# Mutating a minibinder against YafP

YafP is a putative bacterial N-acetyltransferase. The site considered here is mainly a strand and the loop that follows it, with a helix nearby.

Target sequence: MAGVELRAYTDDDAAATLGVFQRAIRETASRDYTPEQIAVWAPEEVDTERWAARRAGAGTVVAVVDDAVAGFTDLGEDGYIDMMFVDSTHARRGIATALLDHVVSTAVGRGLTELTVHASLTAKPFFAKHQFTVEAQQFPVRGGVRMTNFRMRRVLGAQR

The 63-residue starting binder meets this site with two helices: MRKFNPEEKEELEEILNDLAFEIMRKVWKFLHKHEPDPAEADAKHKELYVPLIDALFKFVRDN

Structure prediction before any mutation:
Amino acid sequence: MAGVELRAYTDDDAAATLGVFQRAIRETASRDYTPEQIAVWAPEEVDTERWAARRAGAGTVVAVVDDAVAGFTDLGEDGYIDMMFVDSTHARRGIATALLDHVVSTAVGRGLTELTVHASLTAKPFFAKHQFTVEAQQFPVRGGVRMTNFRMRRVLGAQR
Amino acid sequence: MRKFNPEEKEELEEILNDLAFEIMRKVWKFLHKHEPDPAEADAKHKELYVPLIDALFKFVRDN
């Protein structure tokens, strides 16, 4: 992807990644979720130290475009992707694909045989386009508000 | 037993969401195995999931 640089998250990225998370949810996911759902998912008041600790602990990777953090993702030891968000101002530039390609490469290098994600209504088409299939629709509750997401899975490699 | 504080409620929410994911993933597989129309399987899955999760979280809300 021309102009997209991927690098490891550092503590200096906490504010930028929080901004990407909030904007992606409020400006893009709001097409698929109610205002009440958006409010509990991307609240205005966030404990920024807790945010930073969670991103650092998740082994977060950031995507940088024109010296600005434009997206981020992670990969758990078991192949679970906890977060993948792209800034609304950088949509349609292949940033999500670059992040996912990196995750896939990392997972294969670790010997993982699958990736899993709990995809939002908004993210589901992206993951489906990239070889993830739905294993179940889910209705988790966050802050007393029922959400909708999808457990999706991608098989890595040709083994079977 | 006293009411749960906000931190205890958050912990319980995570537990109940995780358990519901496991239960309903198995139900989803059963429905999609035996119902040839995926839209009907999804509808039956939601028909069980929503009342289940609402009941679980009523307990969290009320305690």

All structures and binding effects here are computed, not measured, and may be mistaken. Each trial is compared with the parent sequence, the best design up to that point.

## Trial 1: H to W at position 45

Problem: Binder H45, in helix 2, rests against target Q137. How does tryptophan fare there?

Solution: Predicted binding is greatly reduced, and no reliable pose emerges. The double ring may be too large for the space histidine occupies beside Q137.

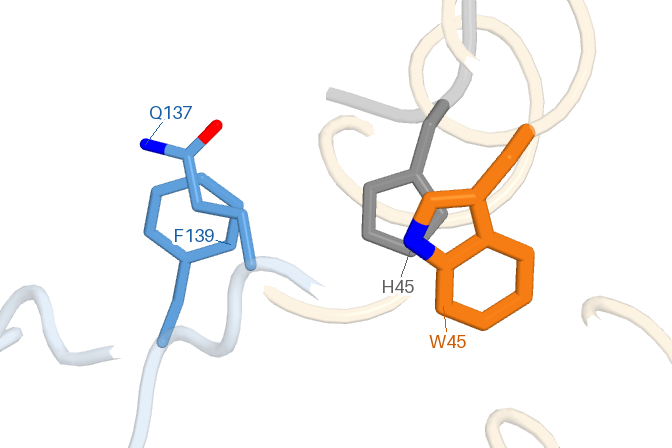
H to W at position 45, with the old side chain gray, the new one orange and target Q137 and F139 blue. Here and below, any dashes link polar atoms that lie close in one sampled model; some don't hold up in repeat predictions, and the text doesn't count them.

## Trial 2: N to Y at position 17

Problem: What happens when tyrosine replaces binder N17 in helix 1?

Solution: The predicted effect is strongly negative. Asparagine lies against target P140 and hydrogen-bonds to the V141 backbone, whereas the variant cannot be placed with confidence. A long aromatic side chain probably cannot reproduce the short amide's bond.

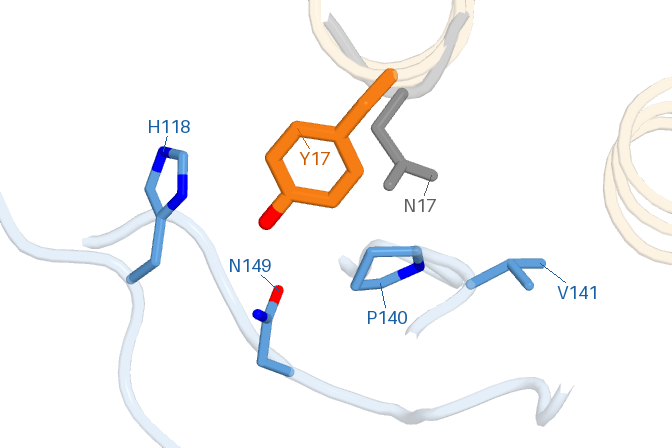
N to Y at position 17, overlaid on the parent's pose, with target H118, P140, V141 and N149.

## Trial 3: W to M at position 28

Problem: How does methionine compare with binder W28 in helix 1?

Solution: It comes out far behind in the prediction, with no dependable pose. Tryptophan covers target V134, E135 and A136, a stretch of strand that likely suits a broad, flat ring better than a thin, flexible chain.

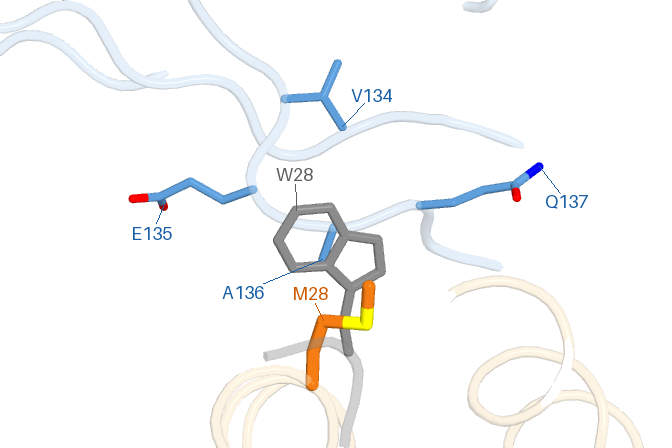
W to M at position 28, with target V134 through Q137.

## Trial 4: I to Y at position 53

Problem: Binder I53, in helix 2, leans on target R146. What does tyrosine do here?

Solution: Predicted binding is sharply reduced, and the binder's placement becomes uncertain. The ring may crowd a loop that accommodates compact isoleucine.

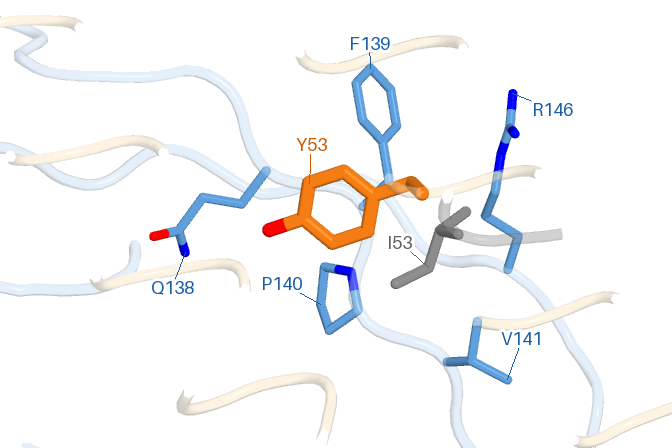
I to Y at position 53, with target Q138 through V141 and R146.

## Trial 5: E to R at position 13

Problem: What follows from reversing the charge of binder E13 in helix 1?

Solution: The predicted effect is large and negative, leaving no convincing pose. Glutamate only grazes the target loop from V141 to G144, so its contacts explain little. Repulsion between the new arginine and target R142 is one possibility.

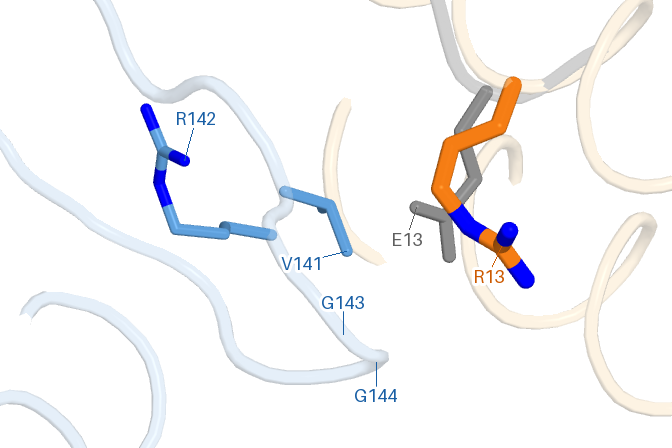
E to R at position 13, overlaid on the parent's pose, with target V141 through G144.

## Trial 6: F to I at position 21, D to K at position 54

Problem: How does the binder fare with isoleucine for F21 in helix 1 and lysine for D54 in helix 2?

Solution: The pair falls far behind in the prediction, without a trustworthy pose. In the parent sequence, F21 touches target H118, Q138 and P140, and D54 forms a salt bridge with target R146. Lysine would plausibly repel that arginine, but the two mutations' effects cannot be separated.

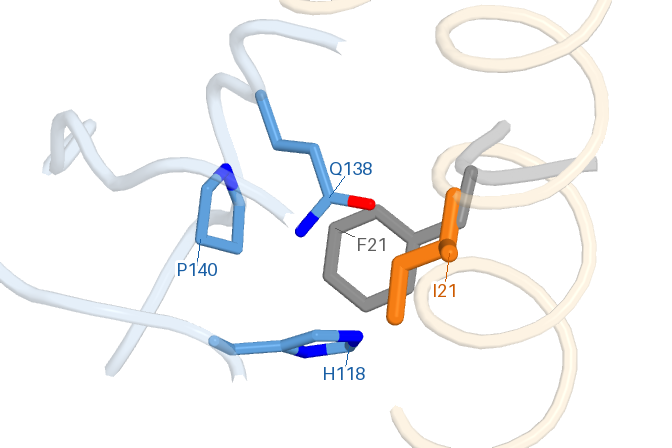
F to I at position 21, overlaid on the parent's pose, with target H118, Q138 and P140.

## Trial 7: F to L at position 21

Problem: What if binder F21 alone changes, to leucine?

Solution: Predicted binding is reduced. Leucine keeps contact with target Q138 but loses H118 and P140. Binder D42 and H45 gain hydrogen bonds to target Q137, while binder R25 leaves target A136. The lost packing may outweigh the new bonds.

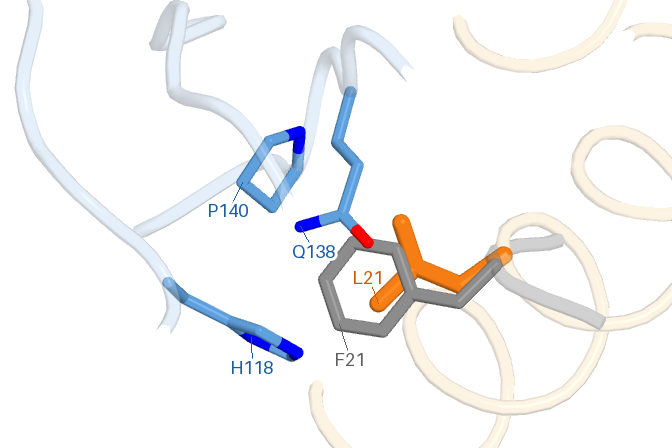
F to L at position 21, with target H118, Q138 and P140.

## Trial 8: I to G at position 53

Problem: What is the effect of glycine in place of binder I53?

Solution: The predicted effect is strongly negative, and no clear pose is found. Glycine removes the side chain that meets target R146 and may also loosen helix 2. Taken with the tyrosine result, this suggests a narrow tolerance for size.

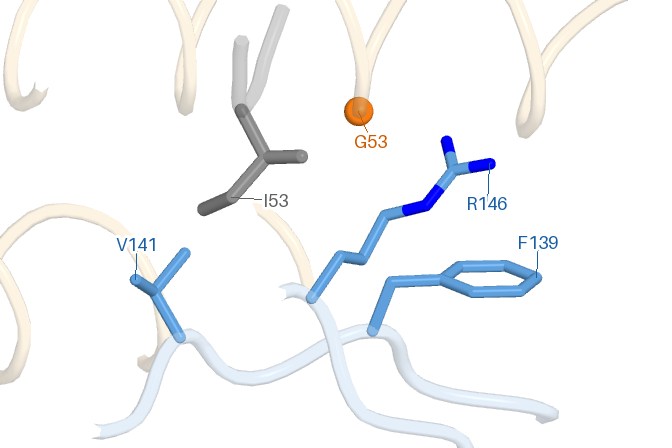
I to G at position 53, with target F139, V141 and R146.

## Trial 9: R to W at position 25

Problem: Binder R25, in helix 1, touches target A136 and sits near the like-charged target R151. How does tryptophan compare?

Solution: It comes out far behind in the prediction, and the pose is unresolved. Any relief of repulsion seems to be outweighed, perhaps because a rigid ring fits less well than flexible arginine.

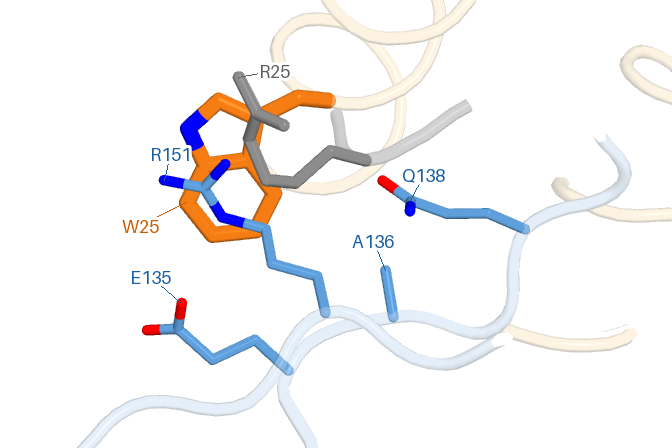
R to W at position 25, with target E135, A136, Q138 and R151.

## Trial 10: F to K at position 21, K to E at position 46

Problem: The parent sequence is still the starting design. What do lysine for binder F21 and glutamate for binder K46 do together?

Solution: Predicted binding is improved, and both mutations are carried forward. K21 touches target Q138 and P140, though not H118, and E46 in helix 2 keeps lysine's contact with target F139. Binder E13 now meets target R142, binder H45 and the D42 backbone hydrogen-bond to target Q137, and binder R25 loses target A136. Glutamate may suit the arginine-bearing loop, but neither mutation can be credited alone.

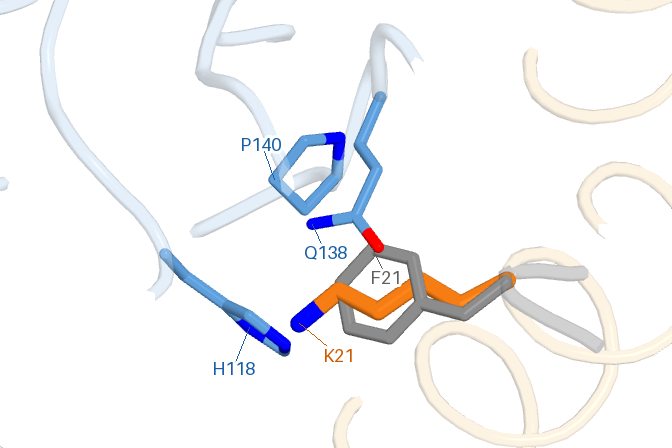
F to K at position 21, with target H118, Q138 and P140.

## Trial 11: E to D at position 14

Problem: What comes of shortening binder E14, in helix 1, to aspartate?

Solution: Predicted binding is essentially unchanged, so the parent sequence stays. Glutamate only brushes target R54, and aspartate has no consistent partner. Binder E13, N17 and V50 lose packing against target R142, V141 and F139 respectively, apparently at little cost.

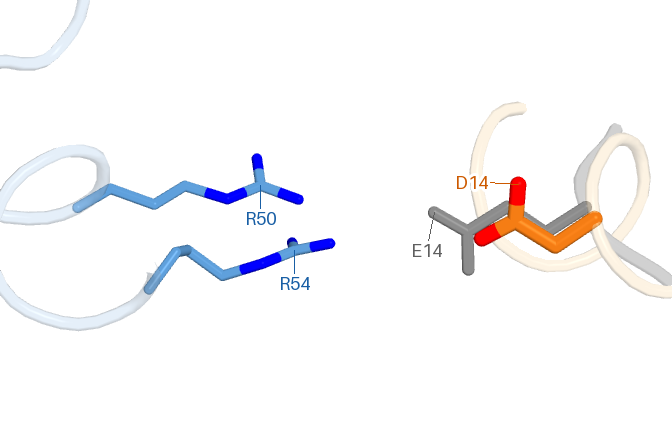
E to D at position 14, with target R50 and R54.

## Trial 12: F to M at position 57

Problem: Binder F57, in helix 2, sits against target V141. How does methionine fare?

Solution: It comes out ahead in the prediction and joins the parent sequence. Both side chains touch V141, so the contacts do not explain the gain. A flexible hydrophobic chain may fit around the valine more easily.

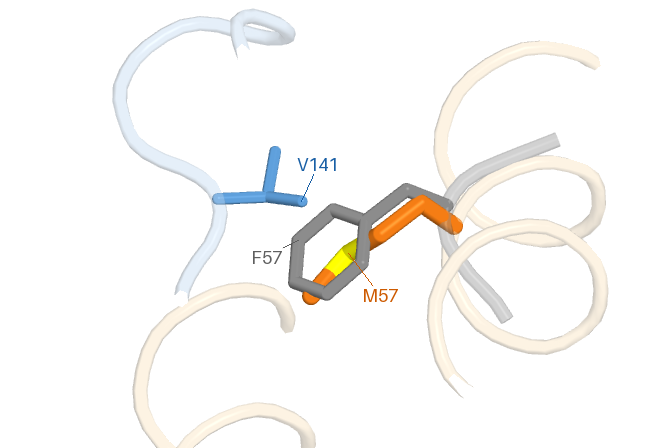
F to M at position 57, with target V141.

## Trial 13: Y to M at position 49

Problem: What does methionine do in place of binder Y49 in helix 2?

Solution: Predicted binding is greatly reduced. Tyrosine spans target Q138 and F139, while methionine reaches only F139. Binder K21 also loses target P140, although binder M24 gains target Q138 and F139 and binder R25 regains target A136. The ring's breadth probably matters where strand meets loop.

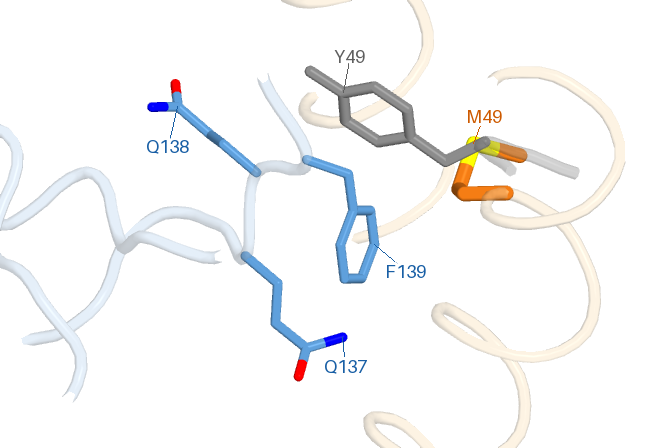
Y to M at position 49, with target Q137, Q138 and F139.

## Trial 14: D to Y at position 42

Problem: What happens when binder D42, in helix 2, becomes tyrosine?

Solution: The predicted effect is strongly negative. The backbone hydrogen bond to target Q137 survives, and binder W28 adds a bond to the backbone of target E135. These contacts leave the loss unexplained, though the missing charge or added bulk could contribute.

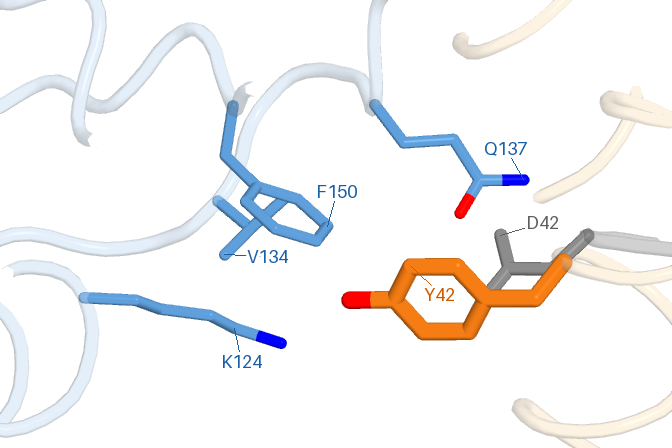
D to Y at position 42, with target K124, V134, Q137 and F150.

## Trial 15: H to N at position 45, V to S at position 50

Problem: How do asparagine for binder H45 and serine for binder V50, both in helix 2, work together?

Solution: They come out far behind in the prediction. Histidine both packs against and hydrogen-bonds to target Q137, whereas asparagine only bonds to its backbone. Serine trades valine's packing against target R146 for a hydrogen bond. Binder D42 loses its bond to Q137, and binder R25 regains target A136. Hydrogen bonds that compete with water may not repay the lost packing, though either mutation could be responsible.

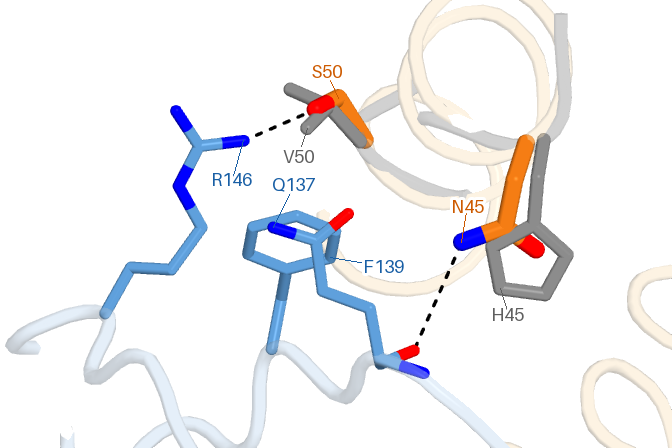
H to N at position 45 and V to S at position 50, with target Q137, F139 and R146.

## Trial 16: I to L at position 53

Problem: How does binder I53 compare with its isomer, leucine?

Solution: With leucine, predicted binding is reduced. Isoleucine only skims target F139, V141 and R146 in this parent sequence, while leucine presses against all three. Binder R25 and D42 also gain packing against target A136 and Q137 respectively. The added contacts do not account for the decline, and isoleucine's shape may simply fit better.

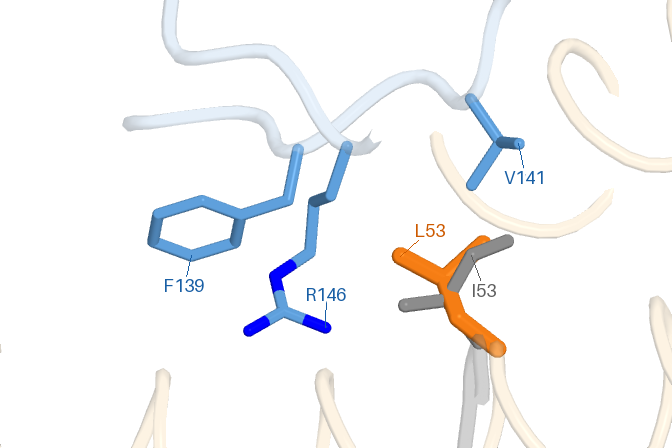
I to L at position 53, with target F139, V141 and R146.

## Trial 17: K to A at position 21

Problem: What is the effect of alanine in place of binder K21?

Solution: The predicted effect is positive, and alanine is kept. In this parent sequence lysine touches target H118, Q138 and P140, while alanine reaches only Q138. However, binder E14 gains a salt bridge with target R54, and binder D42 and I53 settle against target Q137 and V141 respectively. Removing a long, charged chain may let the helices seat better. Size alone is no explanation, since leucine trails the larger phenylalanine.

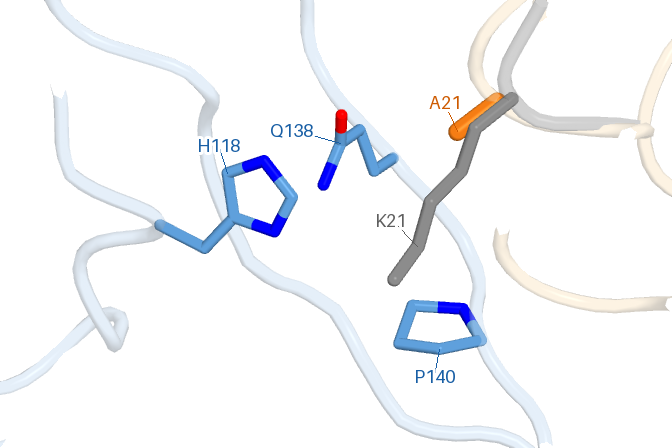
K to A at position 21, with target H118, Q138 and P140.

## The resulting design

The best design carries F to A at position 21, K to E at position 46 and F to M at position 57. Its predicted binding is greatly improved over the start, and its interface is modelled with confidence.

Final sequence: MRKFNPEEKEELEEILNDLAAEIMRKVWKFLHKHEPDPAEADAKHEELYVPLIDALMKFVRDN

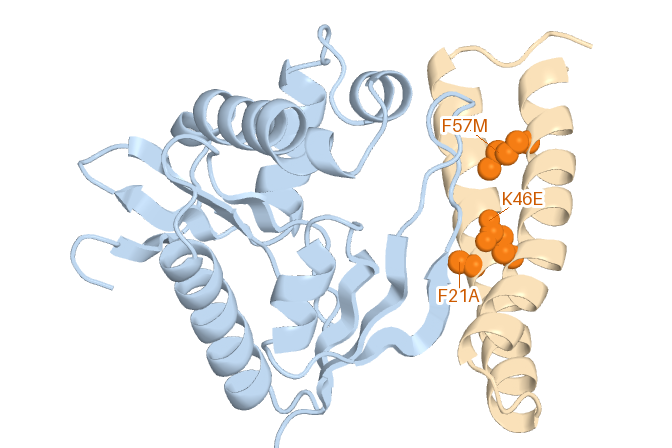
The whole final complex, with the target pale blue, the binder pale orange and side chains that differ from the start as orange spheres.

## What YafP wants from a binder

Along the target strand, the predictions favor broad rings: binder W28 over target V134 to A136, and binder Y49 over target Q138 and F139. They also favor keeping binder D42 and H45 beside target Q137. At the loop, they favor the short amide of binder N17, isoleucine at position 53 and methionine at 57. Alanine does best at position 21, at least alongside binder E46 and M57.

The favored design meets the target's arginines with acids. Binder E10, E14 and D54 pair with target R50, R54 and R146 respectively, and binder E13 lies against target R142, although no trial isolates the value of these salt bridges.

The predictions argue against large aromatic replacements at binder positions 17, 25, 42, 45 and 53, against methionine for the rings at 28 and 49, against glycine or leucine at 53, and against arginine at 13.